Interviewer: The target is SsrA-binding protein from Candidatus Kerfeldbacteria: MPTLAKNSYALHRYTIVETFEAGISLLGPEVKAAKLGQVQLKSSYVSFRDDEVWLINAHIGVYKPAGHKFASRYTPTRPRKLLLKTREMNHLRGRMTEGNLTIIPLKMYTKGAFVKLEIALARSKKQYDKREILKKRTMQREIQQALKNRIAGRP

The starting design is a 79-residue minibinder: MDYERIRRYVQQVSFFVGAEPRTIRLFAKVLQAAYDLDDTDDLDPVVEAFRALADYDPDTFGDRYREFLELVDEVRAEQ

Predicted starting complex, target first:
Amino acid sequence: MPTLAKNSYALHRYTIVETFEAGISLLGPEVKAAKLGQVQLKSSYVSFRDDEVWLINAHIGVYKPAGHKFASRYTPTRPRKLLLKTREMNHLRGRMTEGNLTIIPLKMYTKGAFVKLEIALARSKKQYDKREILKKRTMQREIQQALKNRIAGRP
Amino acid sequence: MDYERIRRYVQQVSFFVGAEPRTIRLFAKVLQAAYDLDDTDDLDPVVEAFRALADYDPDTFGDRYREFLELVDEVRAEQ
Repeated sequence: MPTLAKNSYALHRYTIVETFEAGISLLGPEVKAAKLGQVQLKSSYVSFRDDEVWLINAHIGVYKPAGHKFASRYTPTRPRKLLLKTREMNHLRGRMTEGNLTIIPLKMYTKGAFVKLEIALARSKKQYDKREILKKRTMQREIQQALKNRIAGRP
Repeated sequence: MDYERIRRYVQQVSFFVGAEPRTIRLFAKVLQAAYDLDDTDDLDPVVEAFRALADYDPDTFGDRYREFLELVDEVRAEQ
């Protein structure tokens, strides 16, 4: 079965403008957990900044056969880098300047050797979603600071 | 050229990538280079990315890098 997870609730909150296929950088135990159905895309989103695209707040459960050492250090909602071709990245950069767009994950699936993620450029359907957009921006700043900590030792 | 053997091997290396952020970042570069292979038709970028990973943590990735080079040689010879 190629589909590992769907984000069906996103379609109730957003109008889909355009979709893309991306690769996703998963750890080996995460691939195993995802194939066992342990992926939750609800409330996840995609951060785009500085030509990096990250899946944020997606939950991939612990693959218990990976052992206690892996499990003790693993955060199920860790940020995961998405893999995009140069042309897709350039297109996304141009579209994001239009404002009022967000990037949401729709579906995770297997294709060839890699796990793939269908992502969408989308607009909020309702006025009250402005509060959620502001919460995501605050979360993005916090996450970008955490990512900076990962990269900070590099001039 | 059929780069699926390269991508399959690289994906399997993910089982040896721990939670250390530098290693994760270096491995993501290997994955990105492998992801791009059908467009670039050039194995050098993925070899260079893997070498950087292996140089950073030779105990974990040194043997795997040497094994990867053998695979690359096989794929190149099939042209």

How does it sit?

Designer: Its first helix runs past target Phe114, Leu27 and Gly28, and the following loop reaches target Arg73. Its second helix lies across target Leu83 and extends to Lys85. Every structure and outcome here is a computed prediction, untested by experiment.

Interviewer: What does Phe15Asp+Gly18Glu+Leu31Gln do?

Designer: This mutant comes out ahead in the prediction and becomes the current lead. In the first helix, Phe15 lay against target Gly28, Pro29 and Lys32, whereas Asp15 forms a salt bridge with that lysine. In the loop, Glu18 pairs with target Arg73. In the second helix, Gln31 gives up leucine's contact with target Phe114 but hydrogen bonds to Ser25. Binder Asp39 also switches its salt bridge from target Lys85 to Arg87. Matching polar groups probably helps, though no mutation can be credited alone.

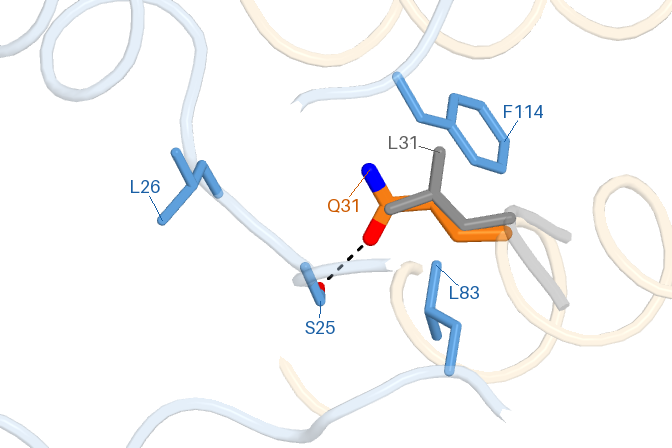
Leu31Gln near target Ser25, Leu83 and Phe114, with the old side chain gray, the new one orange and target residues blue. The close-ups each come from a single predicted structure, whose polar contacts are dashed; only those that persist from model to model count as bonds in the text.

Interviewer: What about Tyr35Phe, in the second helix?

Designer: Predicted affinity is lower than the current lead's. Tyr35 hydrogen bonds to the backbone of target Gly23 while nestling among Leu83, Leu84, Lys85, Phe114 and Lys116. Phenylalanine lacks the hydroxyl and keeps only the target's Leu83 to Lys85 stretch, suggesting that the hydrogen bond helps seat the ring.

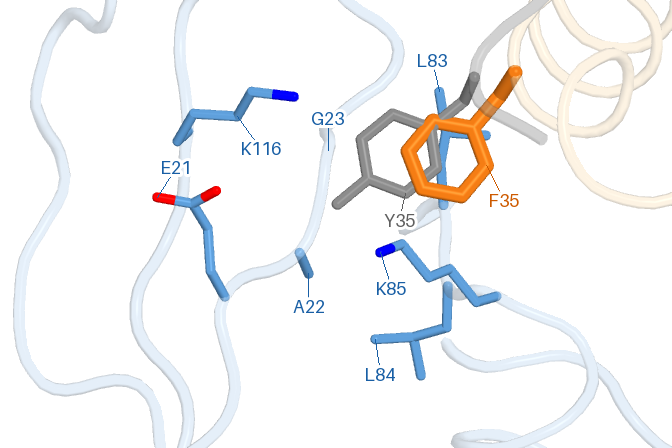
Tyr35Phe with target Gly23, Leu83, Leu84, Lys85 and Lys116.

Interviewer: And Gln11Phe, in the first helix?

Designer: It is much less likely to bind, by the model. Gln11 rests against target Ala113 and Phe114. The ring keeps Ala113 but trades Phe114 for target Val31, and the second helix loses contacts with target Lys116 and Arg87. A rigid aromatic group may shift the binder where a flexible glutamine fits.

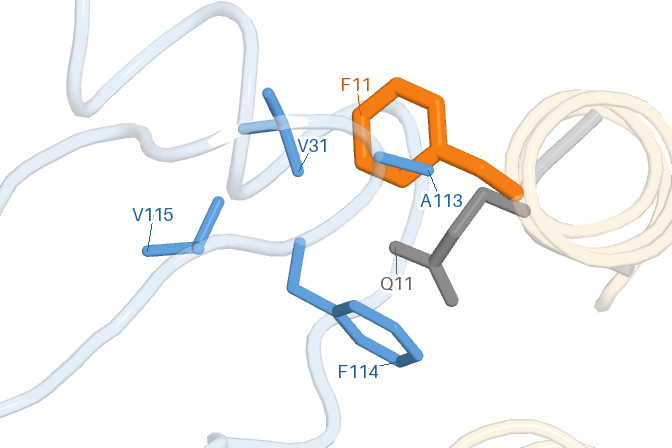
Gln11Phe with target Val31, Ala113 and Phe114.

Interviewer: How does Gln11Tyr+Tyr35Trp+Asp39Ala fare?

Designer: It falls far behind in the prediction. The binder cannot be placed reliably, so there are no new contacts to interpret. The mutations enlarge two interface side chains and remove the charge that paired with target Arg87, and any of them could contribute.

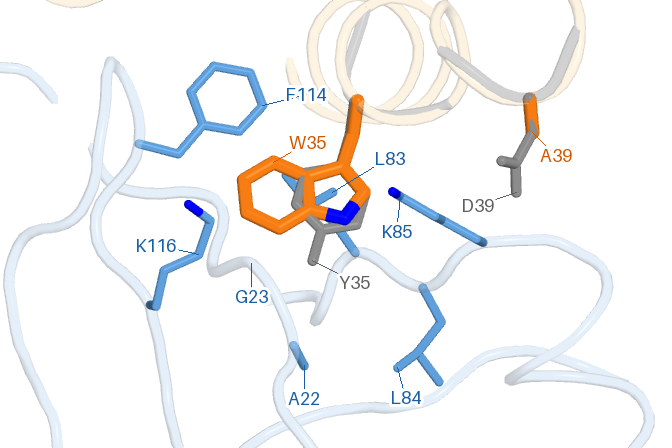
Tyr35Trp and Asp39Ala laid onto the earlier design's pose, near target Gly23, Leu83, Lys85 and Phe114.

Interviewer: What happens with Ala28Pro, in the second helix?

Designer: It is predicted to be very damaging. Ala28 only grazes target Ser25, Lys81 and Leu83. Proline presses against Ser25, while binder Glu4 and Gln11 lose target Ala113, and binder Tyr35 loses target Phe114. Proline cannot donate a helical backbone hydrogen bond, so distortion could explain these distant losses.

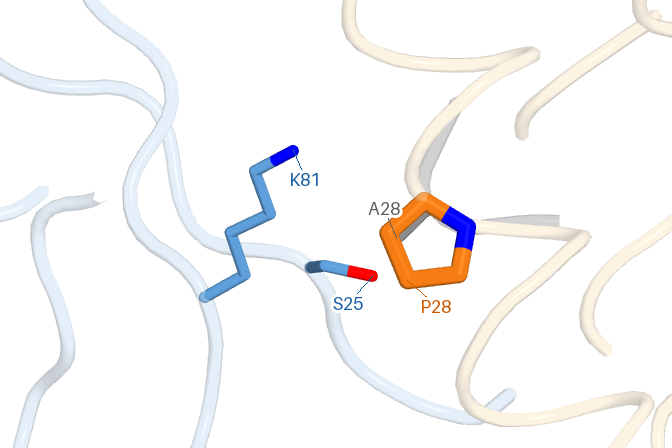
Ala28Pro beside target Ser25 and Lys81.

Interviewer: And Ser14Gln, in the first helix?

Designer: Predicted affinity is much lower. Ser14 touches target Leu27 and shares a backbone hydrogen bond with target Gly28. Glutamine keeps both and adds a hydrogen bond to the backbone of target Leu26, but the helix loses its contacts with target Ala113 and its salt bridge to target Lys32. Making room for the longer side chain seems to cost more than the new bond returns.

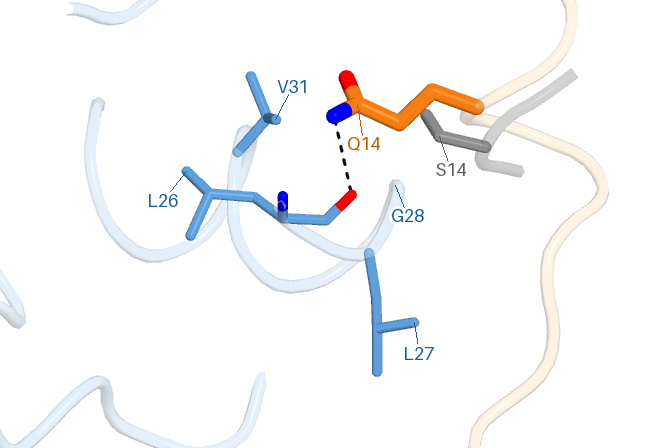
Ser14Gln with target Leu26, Leu27, Gly28 and Val31.

Interviewer: What about Glu4Thr+Gln11Phe+Gln31Ser?

Designer: By the model, this mutant is far less likely to bind. Thr4 loses glutamate's hydrogen bond to the backbone of target Ala113, and Phe11 again trades target Phe114 for Val31. Ser31 still bonds to target Ser25, but binder Tyr35 loses target Gly23 and Lys116. Gln11Phe was very damaging alone, so the effect of the other two is unclear.

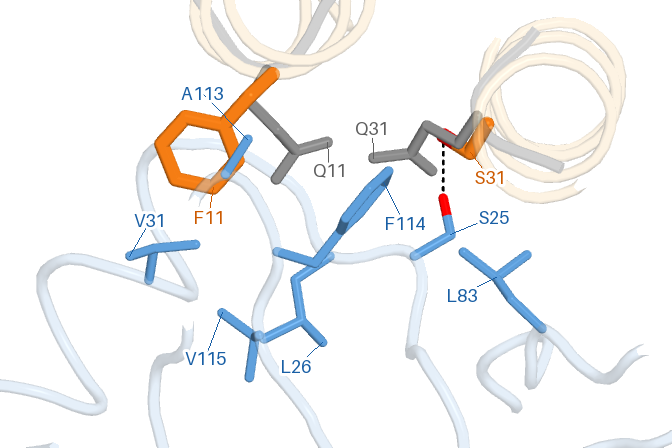
Gln31Ser and Gln11Phe with target Ser25, Val31, Leu83, Ala113 and Phe114.

Interviewer: How does Ala28Leu do?

Designer: It comes out far behind the current lead in the prediction. Leucine makes fuller contact than alanine with target Ser25 and Lys81. However, binder Gln31 loses target Leu83, and the links to target Ala113 from Gln11 and to target Arg87 from Asp39 disappear. The added bulk may act as a wedge.

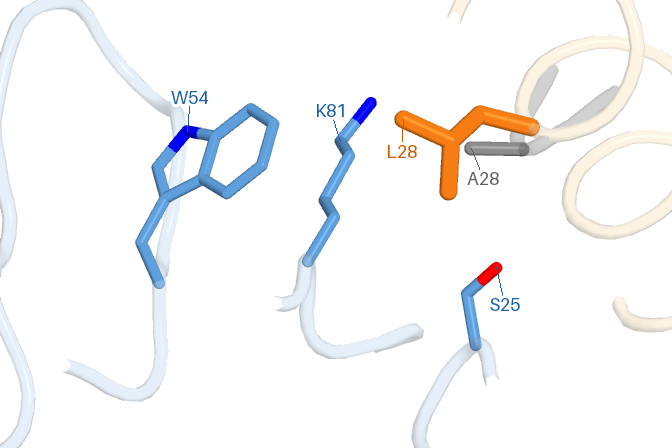
Ala28Leu with target Ser25, Trp54 and Lys81.

Interviewer: And Tyr35Asp?

Designer: That is predicted to be severely damaging, and no dependable bound arrangement emerges. Aspartate is probably too short to reach the backbone of target Gly23, and its charge is a poor substitute for a ring against target Leu83 and Phe114, even with lysines nearby.

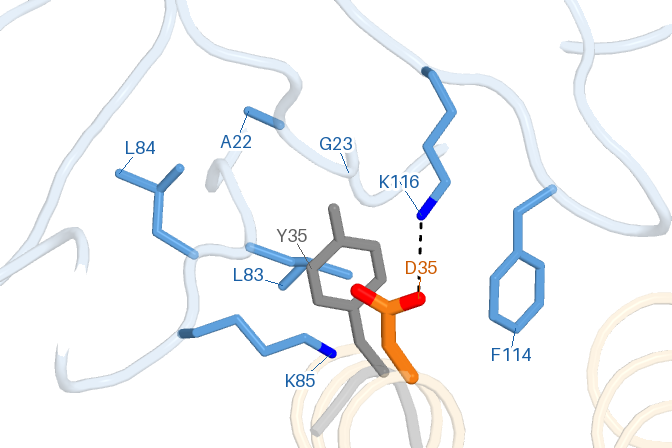
Tyr35Asp with target Gly23, Leu83, Lys85, Phe114 and Lys116.

Interviewer: What does Ala28Arg do?

Designer: It lowers predicted affinity. Arginine reaches target Ser25, Trp54 and Lys81, but brings its positive charge close to target Arg78. The binder gains contacts with target Lys69 and Leu26, yet, as with leucine, its Gln31 loses target Leu83 and its Asp39 loses target Arg87. Bulk is the likely shared problem, perhaps joined here by repulsion.

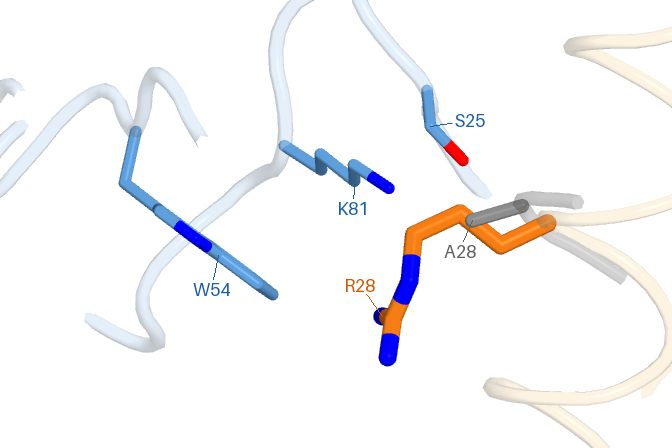
Ala28Arg with target Ser25, Trp54 and Lys81.

Interviewer: What about Tyr35Trp by itself?

Designer: The mutant is much less likely to bind, by the model. Tryptophan occupies the same site, but hydrogen bonds to the target backbone at Leu83 instead of Gly23, and gains target Ala22 while losing Phe114. Binder Glu4 and Gln11 also let go of target Ala113. The site appears to suit tyrosine's particular size and hydroxyl position.

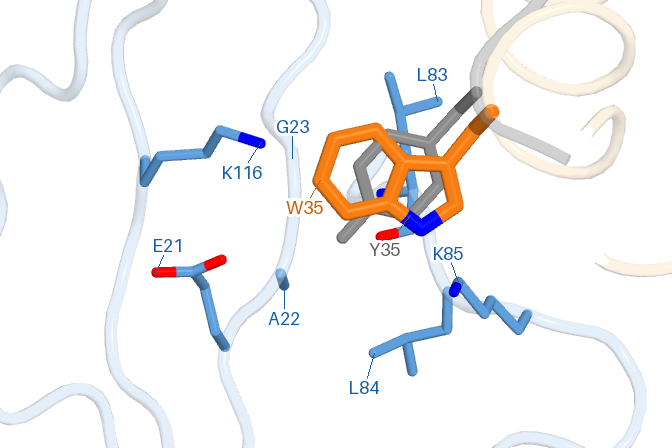
Tyr35Trp with target Ala22, Gly23, Leu83, Lys85 and Lys116.

Interviewer: And Ala19Pro, in the loop?

Designer: It is predicted to be advantageous, and joins the three earlier mutations in the current lead. Alanine touched only target Arg73, while proline also lies against Phe70. Binder Asp39 regains its salt bridge with target Lys85. Proline's ring is a good partner for an aromatic side chain, and it may also steady the loop.

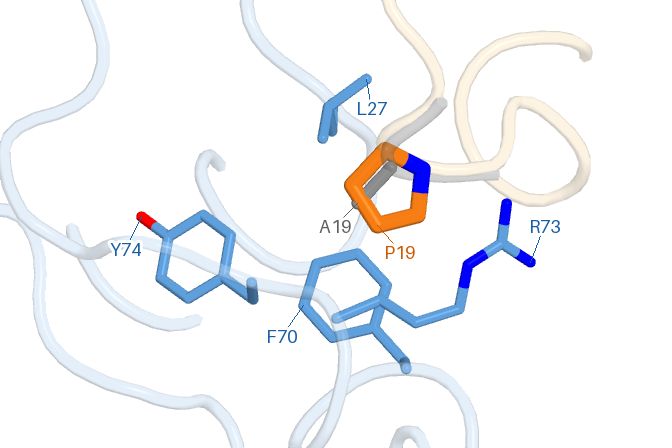
Ala19Pro with target Leu27, Phe70, Arg73 and Tyr74.

Interviewer: How does Glu20Arg+Gln32Lys+Ala34Leu compare with that lead?

Designer: It comes out behind in the prediction. In the loop, Glu20 hardly reached target Arg73, and Arg20 now sets a like charge against it. In the second helix, binder Lys32 preserves glutamine's contacts with target Leu83 and Leu84. Leu34 leans on target Phe114, which alanine only brushed, while binder Gln11 loses that ring. Repulsion or crowding could be responsible, but the mutations are not separated.

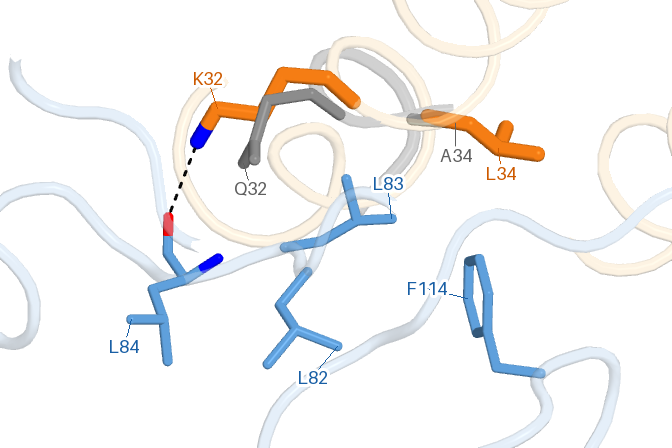
Gln32Lys and Ala34Leu with target Leu82, Leu83, Leu84 and Phe114.

Interviewer: What about Glu18Ile+Glu20Gln+Asp39Trp?

Designer: Predicted affinity is about the same, so the current lead stays. Ile18 and Trp39 give up the salt bridges to target Arg73 and Lys85, position 20 remains peripheral, and binder Tyr35 loses its hydrogen bond to target Gly23. The contacts do not explain why these losses cost so little.

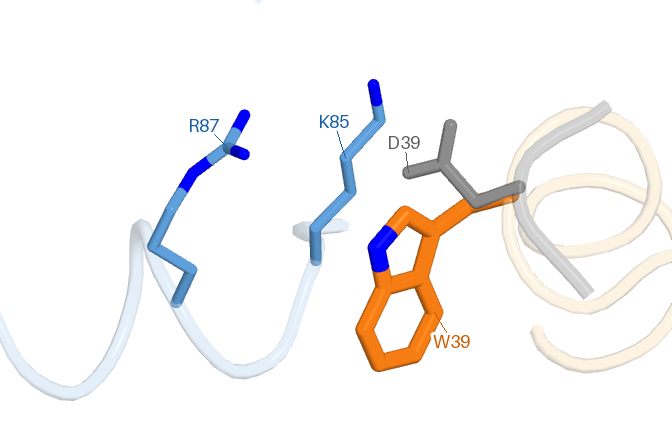
Asp39Trp near target Lys85 and Arg87.

Interviewer: And Arg22Glu, early in the second helix?

Designer: It is predicted to be tolerated, with no real change, and is not carried forward. Neither side chain makes lasting contact with the target, which probably explains the indifference to a reversed charge.

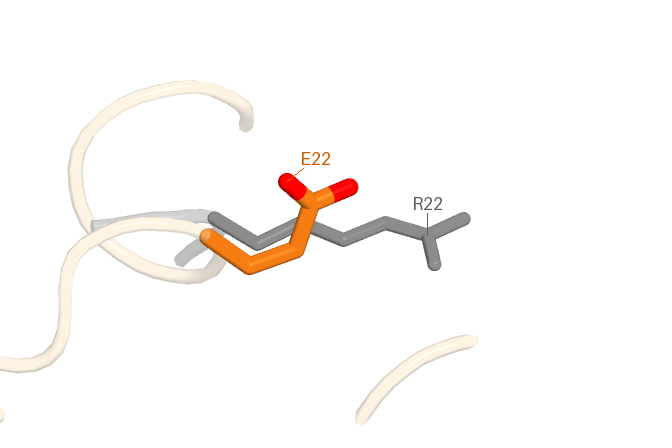
Arg22Glu, with no target residue close enough to draw.

Interviewer: What happens with Ile24Lys, in the same helix?

Designer: Predicted affinity is far lower, and the binder's placement becomes uncertain. Ile24 sits against target Leu27 in the current lead. Lysine would put a charge at that hydrophobic contact, where shedding its surrounding water is likely to be costly.

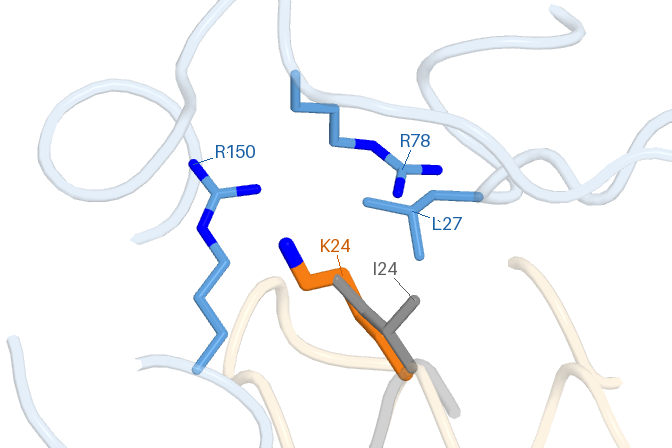
Ile24Lys with target Leu27, Arg78 and Arg150.

Interviewer: How does Asp15Pro+Gln32Met+Asp39Glu fare?

Designer: It lands far behind in the prediction, and the binder sits differently. Pro15 and Glu39 make no steady target contact, so the salt bridges to target Lys32 and Lys85 are gone. Gln32 touched target Leu83 and bonded to the Leu84 backbone, whereas Met32 lies against target Arg49, Trp54, Ile56 and Pro79. A proline in the helix or the loss of glutamine's amide could each encourage the move.

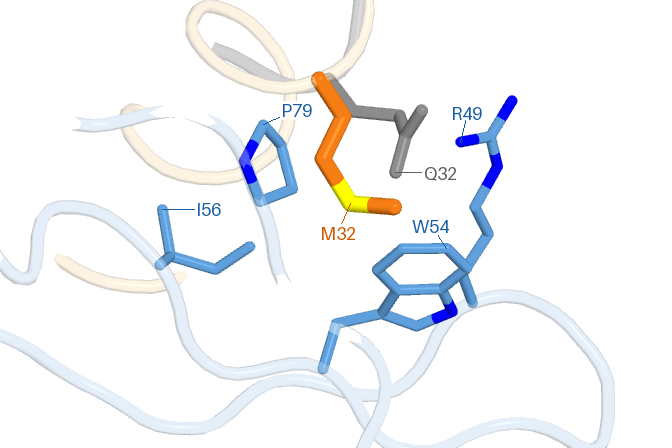
Gln32Met with target Arg49, Trp54, Ile56 and Pro79, the old binder laid onto the new pose.

Interviewer: Which design is best overall?

Designer: The one carrying Phe15Asp+Gly18Glu+Ala19Pro+Leu31Gln. By the model, it is far more likely to bind than the starting design, and its interface is predicted with confidence. Its sequence is: MDYERIRRYVQQVSDFVEPEPRTIRLFAKVQQAAYDLDDTDDLDPVVEAFRALADYDPDTFGDRYREFLELVDEVRAEQ

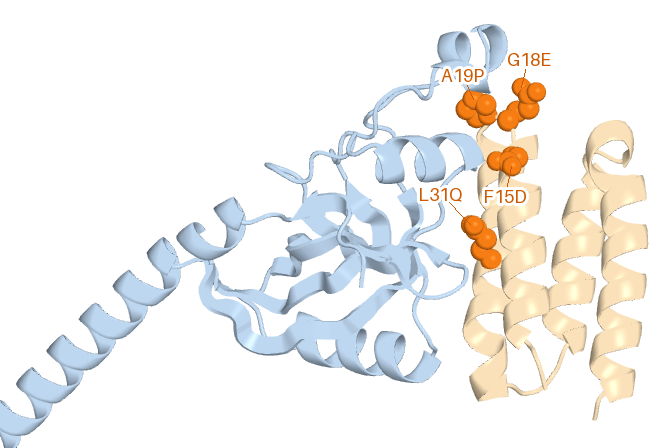
The whole final complex, with the target pale blue, the binder pale orange and the side chains that differ from the start as orange spheres.

Interviewer: So what does this target want from a binder?

Designer: In the second helix, the predictions favor tyrosine at 35, with its ring against target Leu83 and Phe114 and its hydroxyl toward Gly23. They also favor a hydrophobic residue at 24 against target Leu27, and a small alanine at 28. Glutamines at 31 and 32 supply hydrogen bonds to target Ser25 and Leu84, though neither is examined alone.

In the first helix, they favor glutamine at 11 beside target Ala113 and Phe114, and a small serine at 14. In the loop, they favor proline at 19 against target Phe70. Acidic residues at 15, 18 and 39 complement target Lys32, Arg73 and Lys85, although those at 18 and 39 appear replaceable.

The predictions argue against aromatic bulk at 11, a longer side chain at 14, lysine at 24, bulk or proline at 28, and replacing Tyr35. A new local contact tends not to pay when the binder loses its hold elsewhere, particularly around target Ala113 and Phe114.